# Mutating a nanobody against a helical site on a DUF6415 protein

A lone arginine stands out among the leucines and acidic side chains of a helical site on our target, a DUF6415 family natural product biosynthesis protein from Streptomyces sp. NBC_01511. The binder is a nanobody of 116 residues. All structures and binding effects described here are computed, and none are measured.

Target sequence: MRASASLMIGDDATSPTGAELDLLILQLRGHLNLLISELDDRDDPRARAGLGEARRRLSAGPSSLGPLRHAECLARSVQALCTHAERLAVTR

Starting nanobody: QVQLVESGGGLVQPGGRLRLSCAASGFTSRKIYMQWYRQSPGTERELVAAIGTSNDWTDYGDSVKGRFTISRDNAKTTVYLEMNSLKPEDTATYYCSALTLSSTYWGRGTQVTVSS

The predicted pose of the binder on its target:
Amino acid sequence: MRASASLMIGDDATSPTGAELDLLILQLRGHLNLLISELDDRDDPRARAGLGEARRRLSAGPSSLGPLRHAECLARSVQALCTHAERLAVTR
Amino acid sequence: QVQLVESGGGLVQPGGRLRLSCAASGFTSRKIYMQWYRQSPGTERELVAAIGTSNDWTDYGDSVKGRFTISRDNAKTTVYLEMNSLKPEDTATYYCSALTLSSTYWGRGTQVTVSS
């Protein structure tokens, strides 16, 4: 999951185009759906804000800035929720 | 052992319909994001449809919206792709894919051919 997010964020980020970007957006949406479902079952208060943000991003379409910015926002949510999931795996 | 087994492919005339099935077994979690991809020779793999951990979370590629429907059964072990108004452009090998928090899994694929 972090690998898909890393394609959009950081100094090594690529600039995917057209069909590549569409595929990446769908992959990021899939990662978010899984992370939301897992973290919801944990009922963890530290993850609550990030879960709310991720849900809003999943229900929204591309912003007026286009699909590239949308993908970047999705990727940031994936990274944040991955951090929560990893934290909970260690403490459990 | 994780297994994904596709079925339901075949030859159909333009305007026809097919229903693909993907039977999933061997997963330790029911939190599985399921996807259908397709690929024609010489092209890149294209996402066709995806369904989240519930039927409320579905996504479709632009080329199939309004024609294809993804769903899963109540036990969440089988995912379906209902394909209507099929076009020659839909000819491809269709792959079932499952995404878990740790891994991505692929089926062997089933051939769909739309030709008169």

Numbering runs sequentially along each chain and follows no antibody scheme. At the start, binder Asp59 forms a salt bridge with target Arg29, and binder Lys31 forms one with target Asp41. The binder's Tyr33 (CDR1), Leu99 and Leu101 (both CDR3) gather around target Leu34. Each candidate is built on the current lead, initially this design.

## 1. G52E and L99V

Are G52E and L99V together a gain or a loss for binding?

Result: A predicted gain, making this the current lead.

In CDR2, Glu52 rests against target Asn33 and Leu34, where glycine only grazed Asn33. Binder Val99 keeps target His31 but trades Leu34 for Gly30. The whole nanobody shifts, and neither mutation can be credited alone.

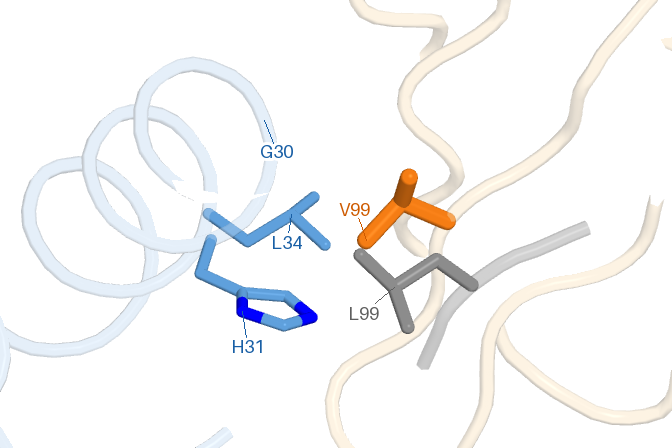
L99V beside target Gly30, His31 and Leu34, with the old side chain gray, the new one orange and target residues blue. In every panel, a dashed line is a polar contact in that particular model; the text follows the consensus of the predictions, so the two can differ.

## 2. Y33R and W57F

Should we expect Y33R with W57F to boost binding?

Result: No, expect a decline.

In the lead, binder Tyr33 covers target Gly30, Asn33 and Leu34, and binder Trp57 also meets Asn33. The candidate has no reliable pose, so lost aromatic packing is only a possible cause.

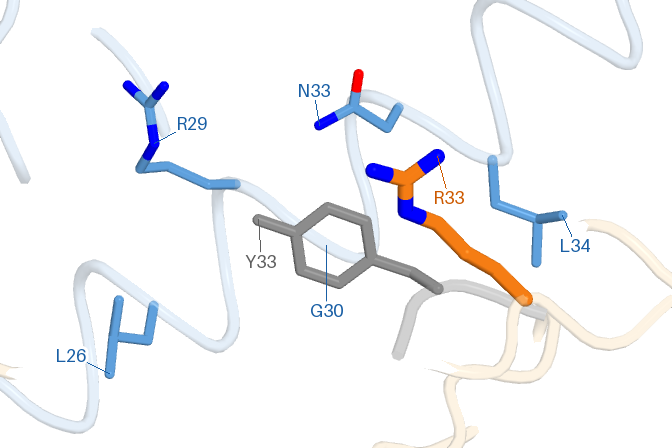
Y33R near target Gly30, Asn33 and Leu34.

## 3. K31E and L101I

Do K31E and L101I improve affinity?

Result: No, predicted affinity drops sharply.

Glutamate replaces the binder lysine that pairs with target Asp41 and lies against Glu38, so repulsion is plausible. Isoleucine may also fit target Met1 and Leu34 less well than Leu101 does. The candidate cannot be placed with confidence.

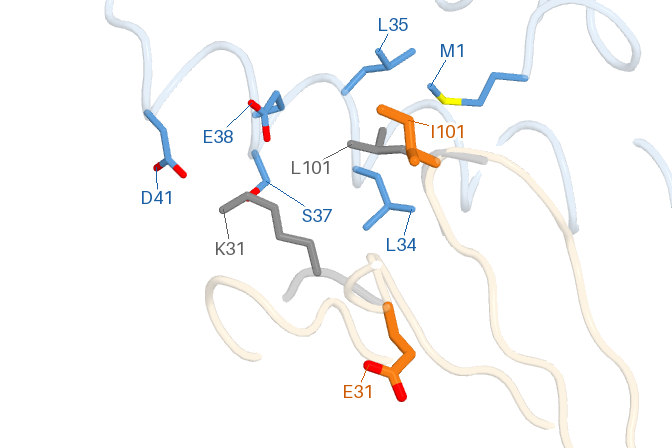
K31E and L101I laid onto the lead's pose, near target Met1, Leu34, Glu38 and Asp41.

## 4. S54Y and L101H

Do S54Y and L101H bring stronger binding than the current lead's?

Result: No, modelled binding weakens greatly.

Binder Ser54, which just brushes target Ser37, becomes bulky, while a polar histidine replaces the leucine against target Met1 and Leu34. Either could hurt, and no dependable pose emerges.

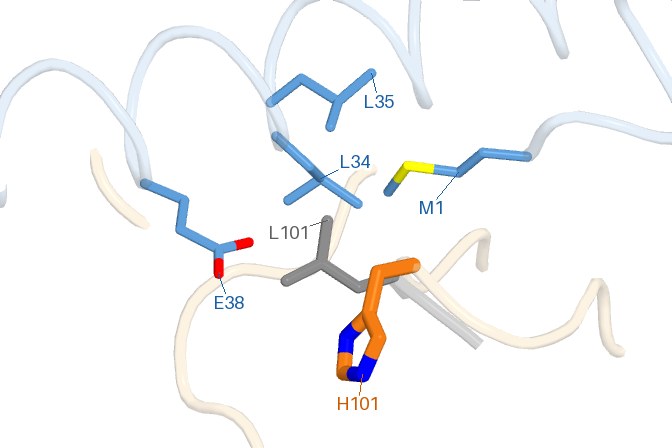
L101H near target Met1, Leu34, Leu35 and Glu38.

## 5. Q35W and D59Y

Is Q35W with D59Y a gain or a loss?

Result: A predicted loss.

Tyrosine cannot keep binder Asp59's salt bridge to target Arg29, and tryptophan may crowd target Leu26, where binder Gln35 sits. The new contacts are uncertain.

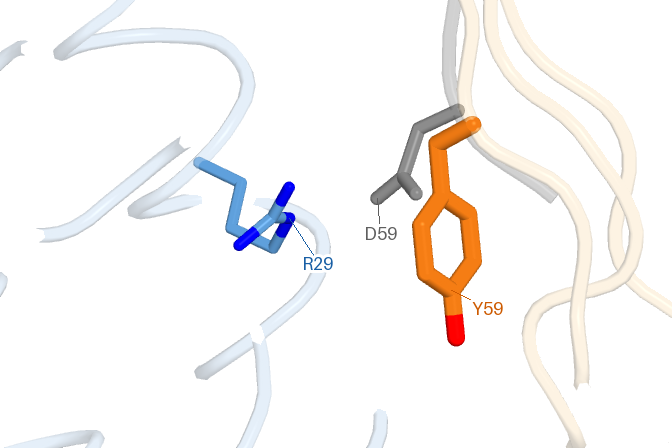
D59Y laid onto the lead's pose, beside target Arg29.

## 6. Y33N and L101D

Should we expect a boost from Y33N and L101D?

Result: No, expect a steep decline.

Both original side chains lie against target Leu34. Small polar or charged replacements probably cover that leucine poorly, though there is no trustworthy pose to check.

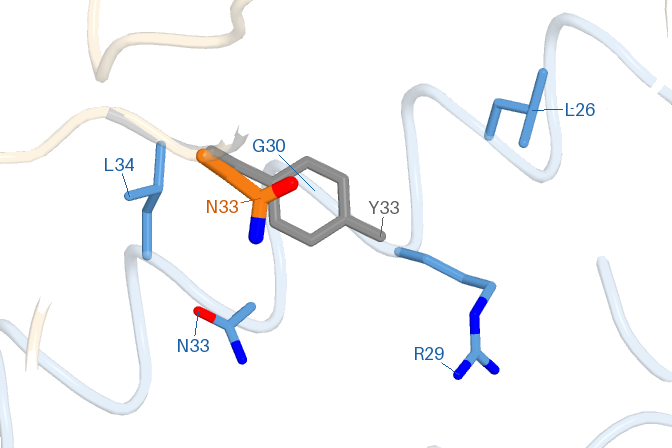
Y33N laid onto the lead's pose, near target Gly30, Asn33 and Leu34.

## 7. Y33R

Does Y33R alone improve affinity?

Result: No, computed affinity drops.

This mutation is enough to unsettle the pose. In this lead, a flexible, charged arginine apparently cannot replace the ring lying across target Gly30, Asn33 and Leu34.

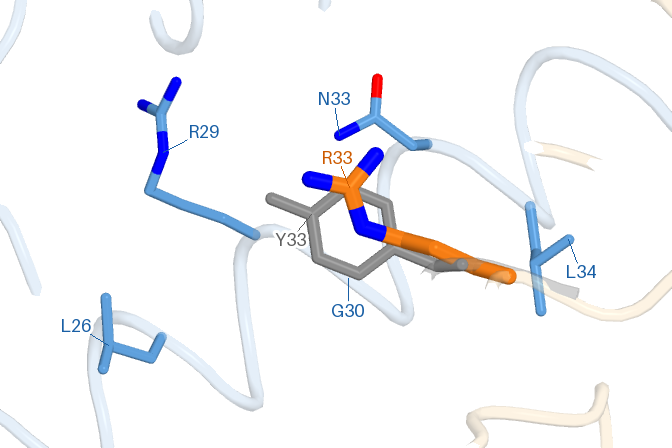
Y33R among target Leu26, Arg29, Gly30, Asn33 and Leu34.

## 8. S54H and D59N

Do S54H and D59N strengthen binding?

Result: No, predicted binding weakens.

Asparagine keeps roughly the shape of binder Asp59 but lacks the charge that attracts target Arg29. Histidine also adds bulk near target Ser37. With the placement uncertain, either may be responsible.

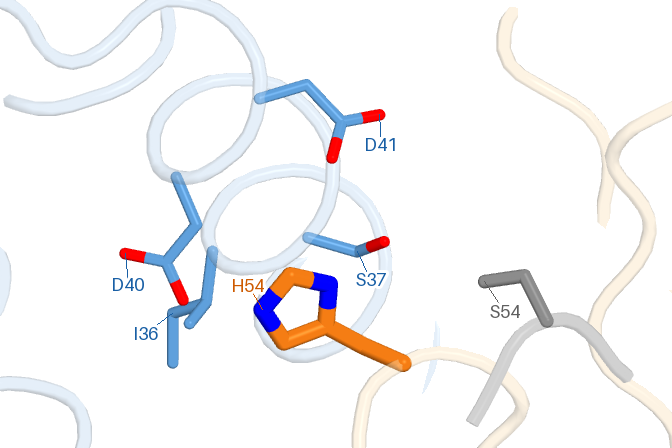
S54H laid onto the lead's pose, near target Ile36, Ser37, Asp40 and Asp41.

## 9. E52N and T100W

Would you call E52N with T100W a gain or a loss?

Result: A modelled loss.

Binder Asn52 only skims target Asn33 and Leu34, where glutamate sat snugly, and Trp100, like the threonine before it, hardly reaches the target. Binder Leu101 also leaves target Met1 and Leu34, and binder Lys31 loses its hydrogen bond to target Ser37.

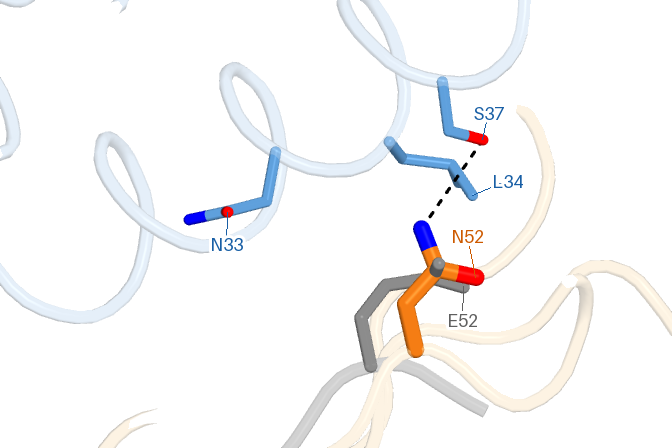
E52N beside target Asn33, Leu34 and Ser37.

## 10. Y33V and N55F

Should Y33V and N55F boost binding?

Result: No, expect a large decline.

Valine probably lacks the reach of binder Tyr33 toward target Gly30, Asn33 and Leu34. Phenylalanine puts a nonpolar ring where binder Asn55 grazed target Ser37. No firm pose supports either explanation.

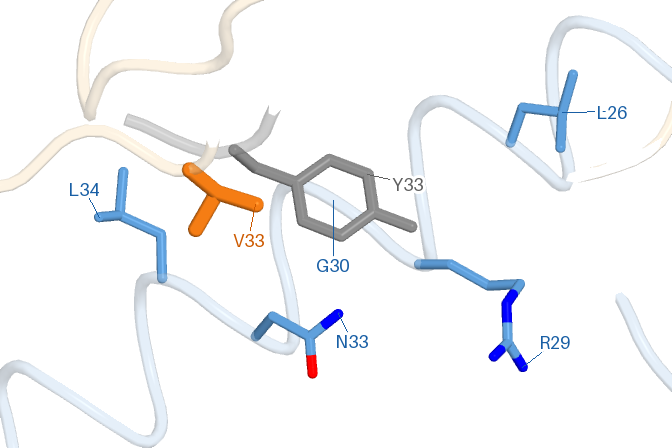
Y33V near target Gly30, Asn33 and Leu34.

## 11. E52A and W57F

Do E52A and W57F improve affinity?

Result: Yes, predicted affinity improves greatly, and this becomes the current lead.

Where binder Trp57 met target Asn33, Phe57 also reaches Arg29 and Leu58. Binder Ala52 makes little contact, and the two smaller side chains may let the nanobody settle differently. In the shifted pose, binder Tyr37 and Asn55 gain hydrogen bonds to target Gln27 and Asn33, respectively. Binder Tyr33 retains only target Gly30, and binder Lys31 loses its hydrogen bond to target Ser37.

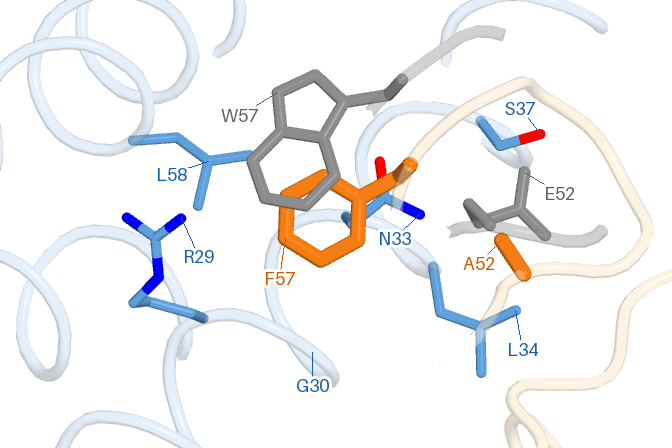
W57F and E52A near target Arg29, Asn33, Leu34 and Leu58.

## 12. Y33R and S54D

Do Y33R and S54D bring stronger binding?

Result: Yes, stronger binding is predicted, and both are carried forward.

Binder Arg33 keeps target Gly30, reaches Leu34 and hydrogen bonds to the Leu26 backbone. Binder Asp54 preserves serine's hydrogen bond to target Ser37. Y33R hurt in candidate 7, but in the shifted pose tyrosine has less packing to give up. That may explain the reversal, although S54D could also contribute.

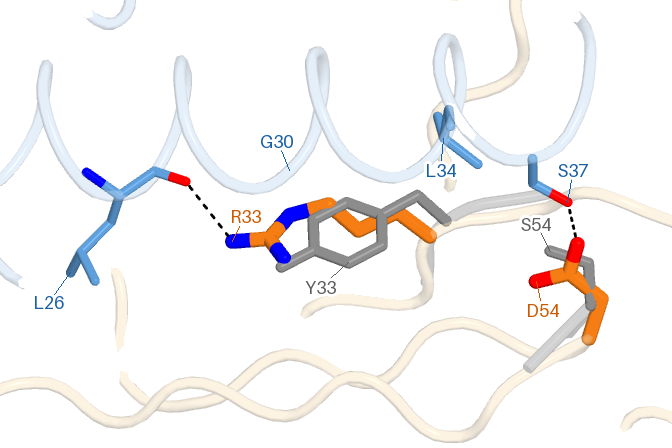
Y33R and S54D with target Leu26, Gly30, Leu34 and Ser37.

## 13. V99F and L101D

Are V99F and L101D a gain or a loss?

Result: A heavy predicted loss.

Binder Leu101 lies against target Met1, Leu34, Leu35 and Glu38, so aspartate would face both nonpolar side chains and a like charge. Phenylalanine may also crowd target Leu34, which binder Val99 touches. No convincing pose is found.

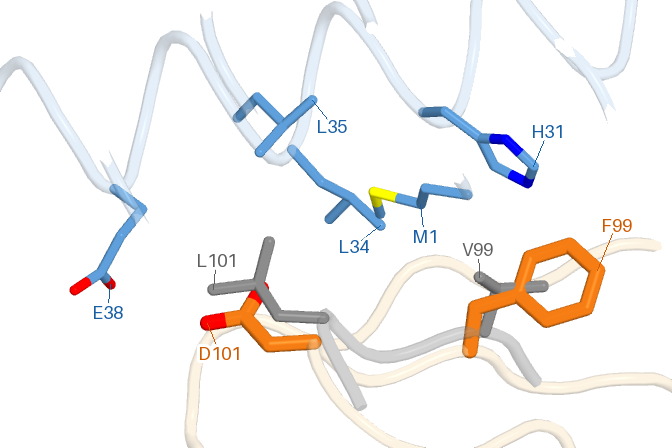
L101D and V99F laid onto the lead's pose, near target His31, Leu34, Leu35 and Glu38.

## 14. N55R and D59Y

Should we expect N55R with D59Y to boost binding?

Result: No, expect a sharp decline.

The pair removes the binder's salt bridge to target Arg29 and may disrupt its hydrogen bond to target Asn33. As with the earlier replacements of Asp59, the binding geometry becomes uncertain.

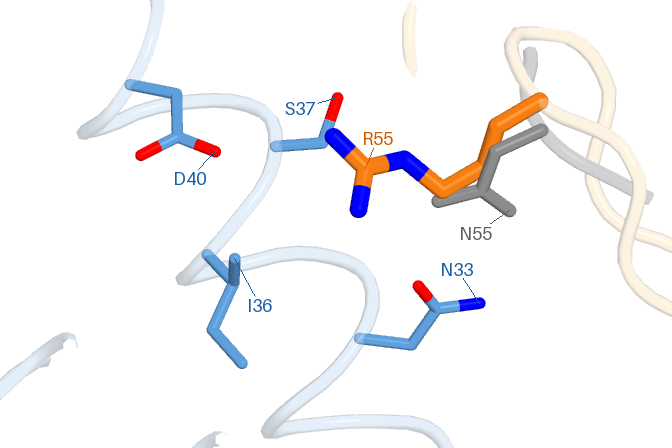
N55R near target Asn33, Ile36, Ser37 and Asp40.

## 15. V99K

Does V99K improve affinity?

Result: Yes, computed affinity improves, giving a new lead.

Binder Lys99 lies against target His31, whereas valine touched Leu34. Binder Arg33 also loses contact with Leu34. Lysine's length and charge may suit this partly acidic site, but no new salt bridge appears, and the contacts alone do not explain the gain.

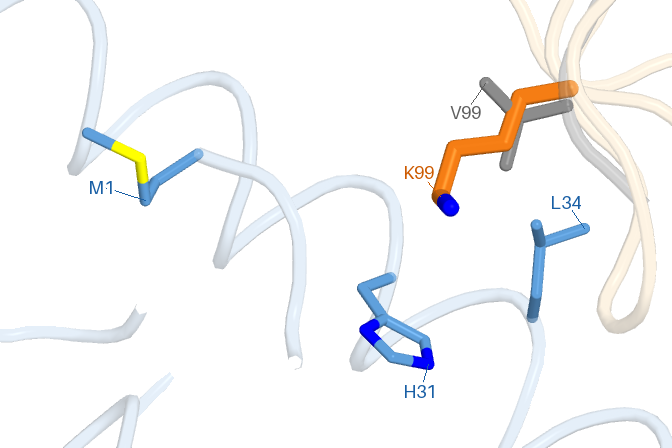
V99K near target Met1, His31 and Leu34.

## 16. D54S and K99L

Do D54S and K99L strengthen binding over the current lead?

Result: No, predicted binding weakens.

Both restore starting residues. Binder Ser54 keeps the hydrogen bond to target Ser37, Leu99 touches target Leu34 as well as His31, and binder Lys31 gains a salt bridge to target Glu38. These added contacts leave the decline unexplained.

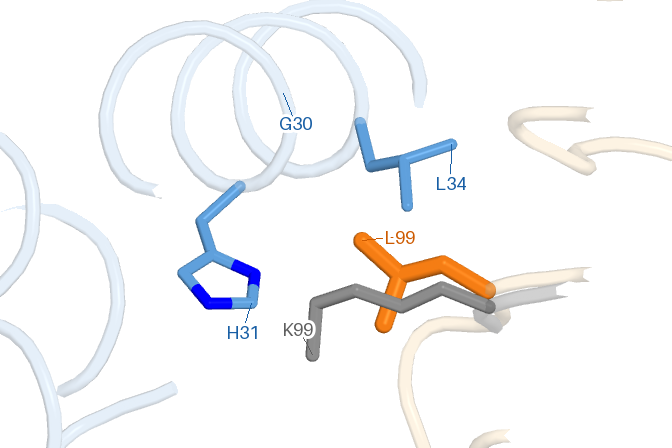
K99L beside target Gly30, His31 and Leu34.

## 17. K31R

Is K31R a gain or a loss?

Result: A large predicted loss.

Binder Lys31 runs along target Ser37 and Glu38 to pair with Asp41. Arginine keeps the charge yet yields no reliable pose, suggesting that side-chain length and shape matter here too.

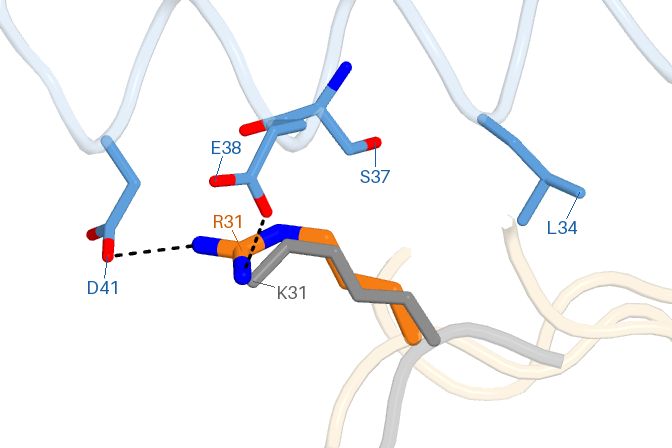
K31R near target Leu34, Ser37, Glu38 and Asp41.

## What this target wants

The best design is candidate 15, predicted to bind far better than the start. It carries Y33R, G52A, S54D, W57F and L99K.

Final nanobody: QVQLVESGGGLVQPGGRLRLSCAASGFTSRKIRMQWYRQSPGTERELVAAIATDNDFTDYGDSVKGRFTISRDNAKTTVYLEMNSLKPEDTATYYCSAKTLSSTYWGRGTQVTVSS

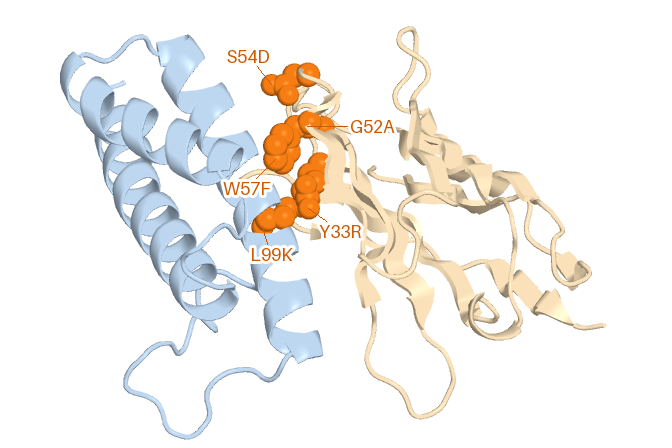
The final complex, with the target pale blue, the binder pale orange and side chains that differ from the start as orange spheres.

The predictions favor a binder anchored by complementary charges, with Lys31 facing target Asp41 and Asp59 facing target Arg29. They favor nonpolar cover from Leu101 over target Leu34 and Leu35, and from Phe57 against target Arg29, Asn33 and Leu58, accompanied by a small Ala52. Lysine is preferred over valine at binder position 99, beside target His31.

Binder Tyr37, Asp54 and Asn55 supply hydrogen bonds to target Gln27, Ser37 and Asn33, respectively. Binder Arg33 reaches the target's Leu26 backbone, but is favored only in the company of Ala52, Asp54 and Phe57.

The predictions argue against replacing binder Lys31, even with arginine. They also discourage removing the charge at binder position 59 or putting a polar residue at 101, though that evidence comes from paired mutations.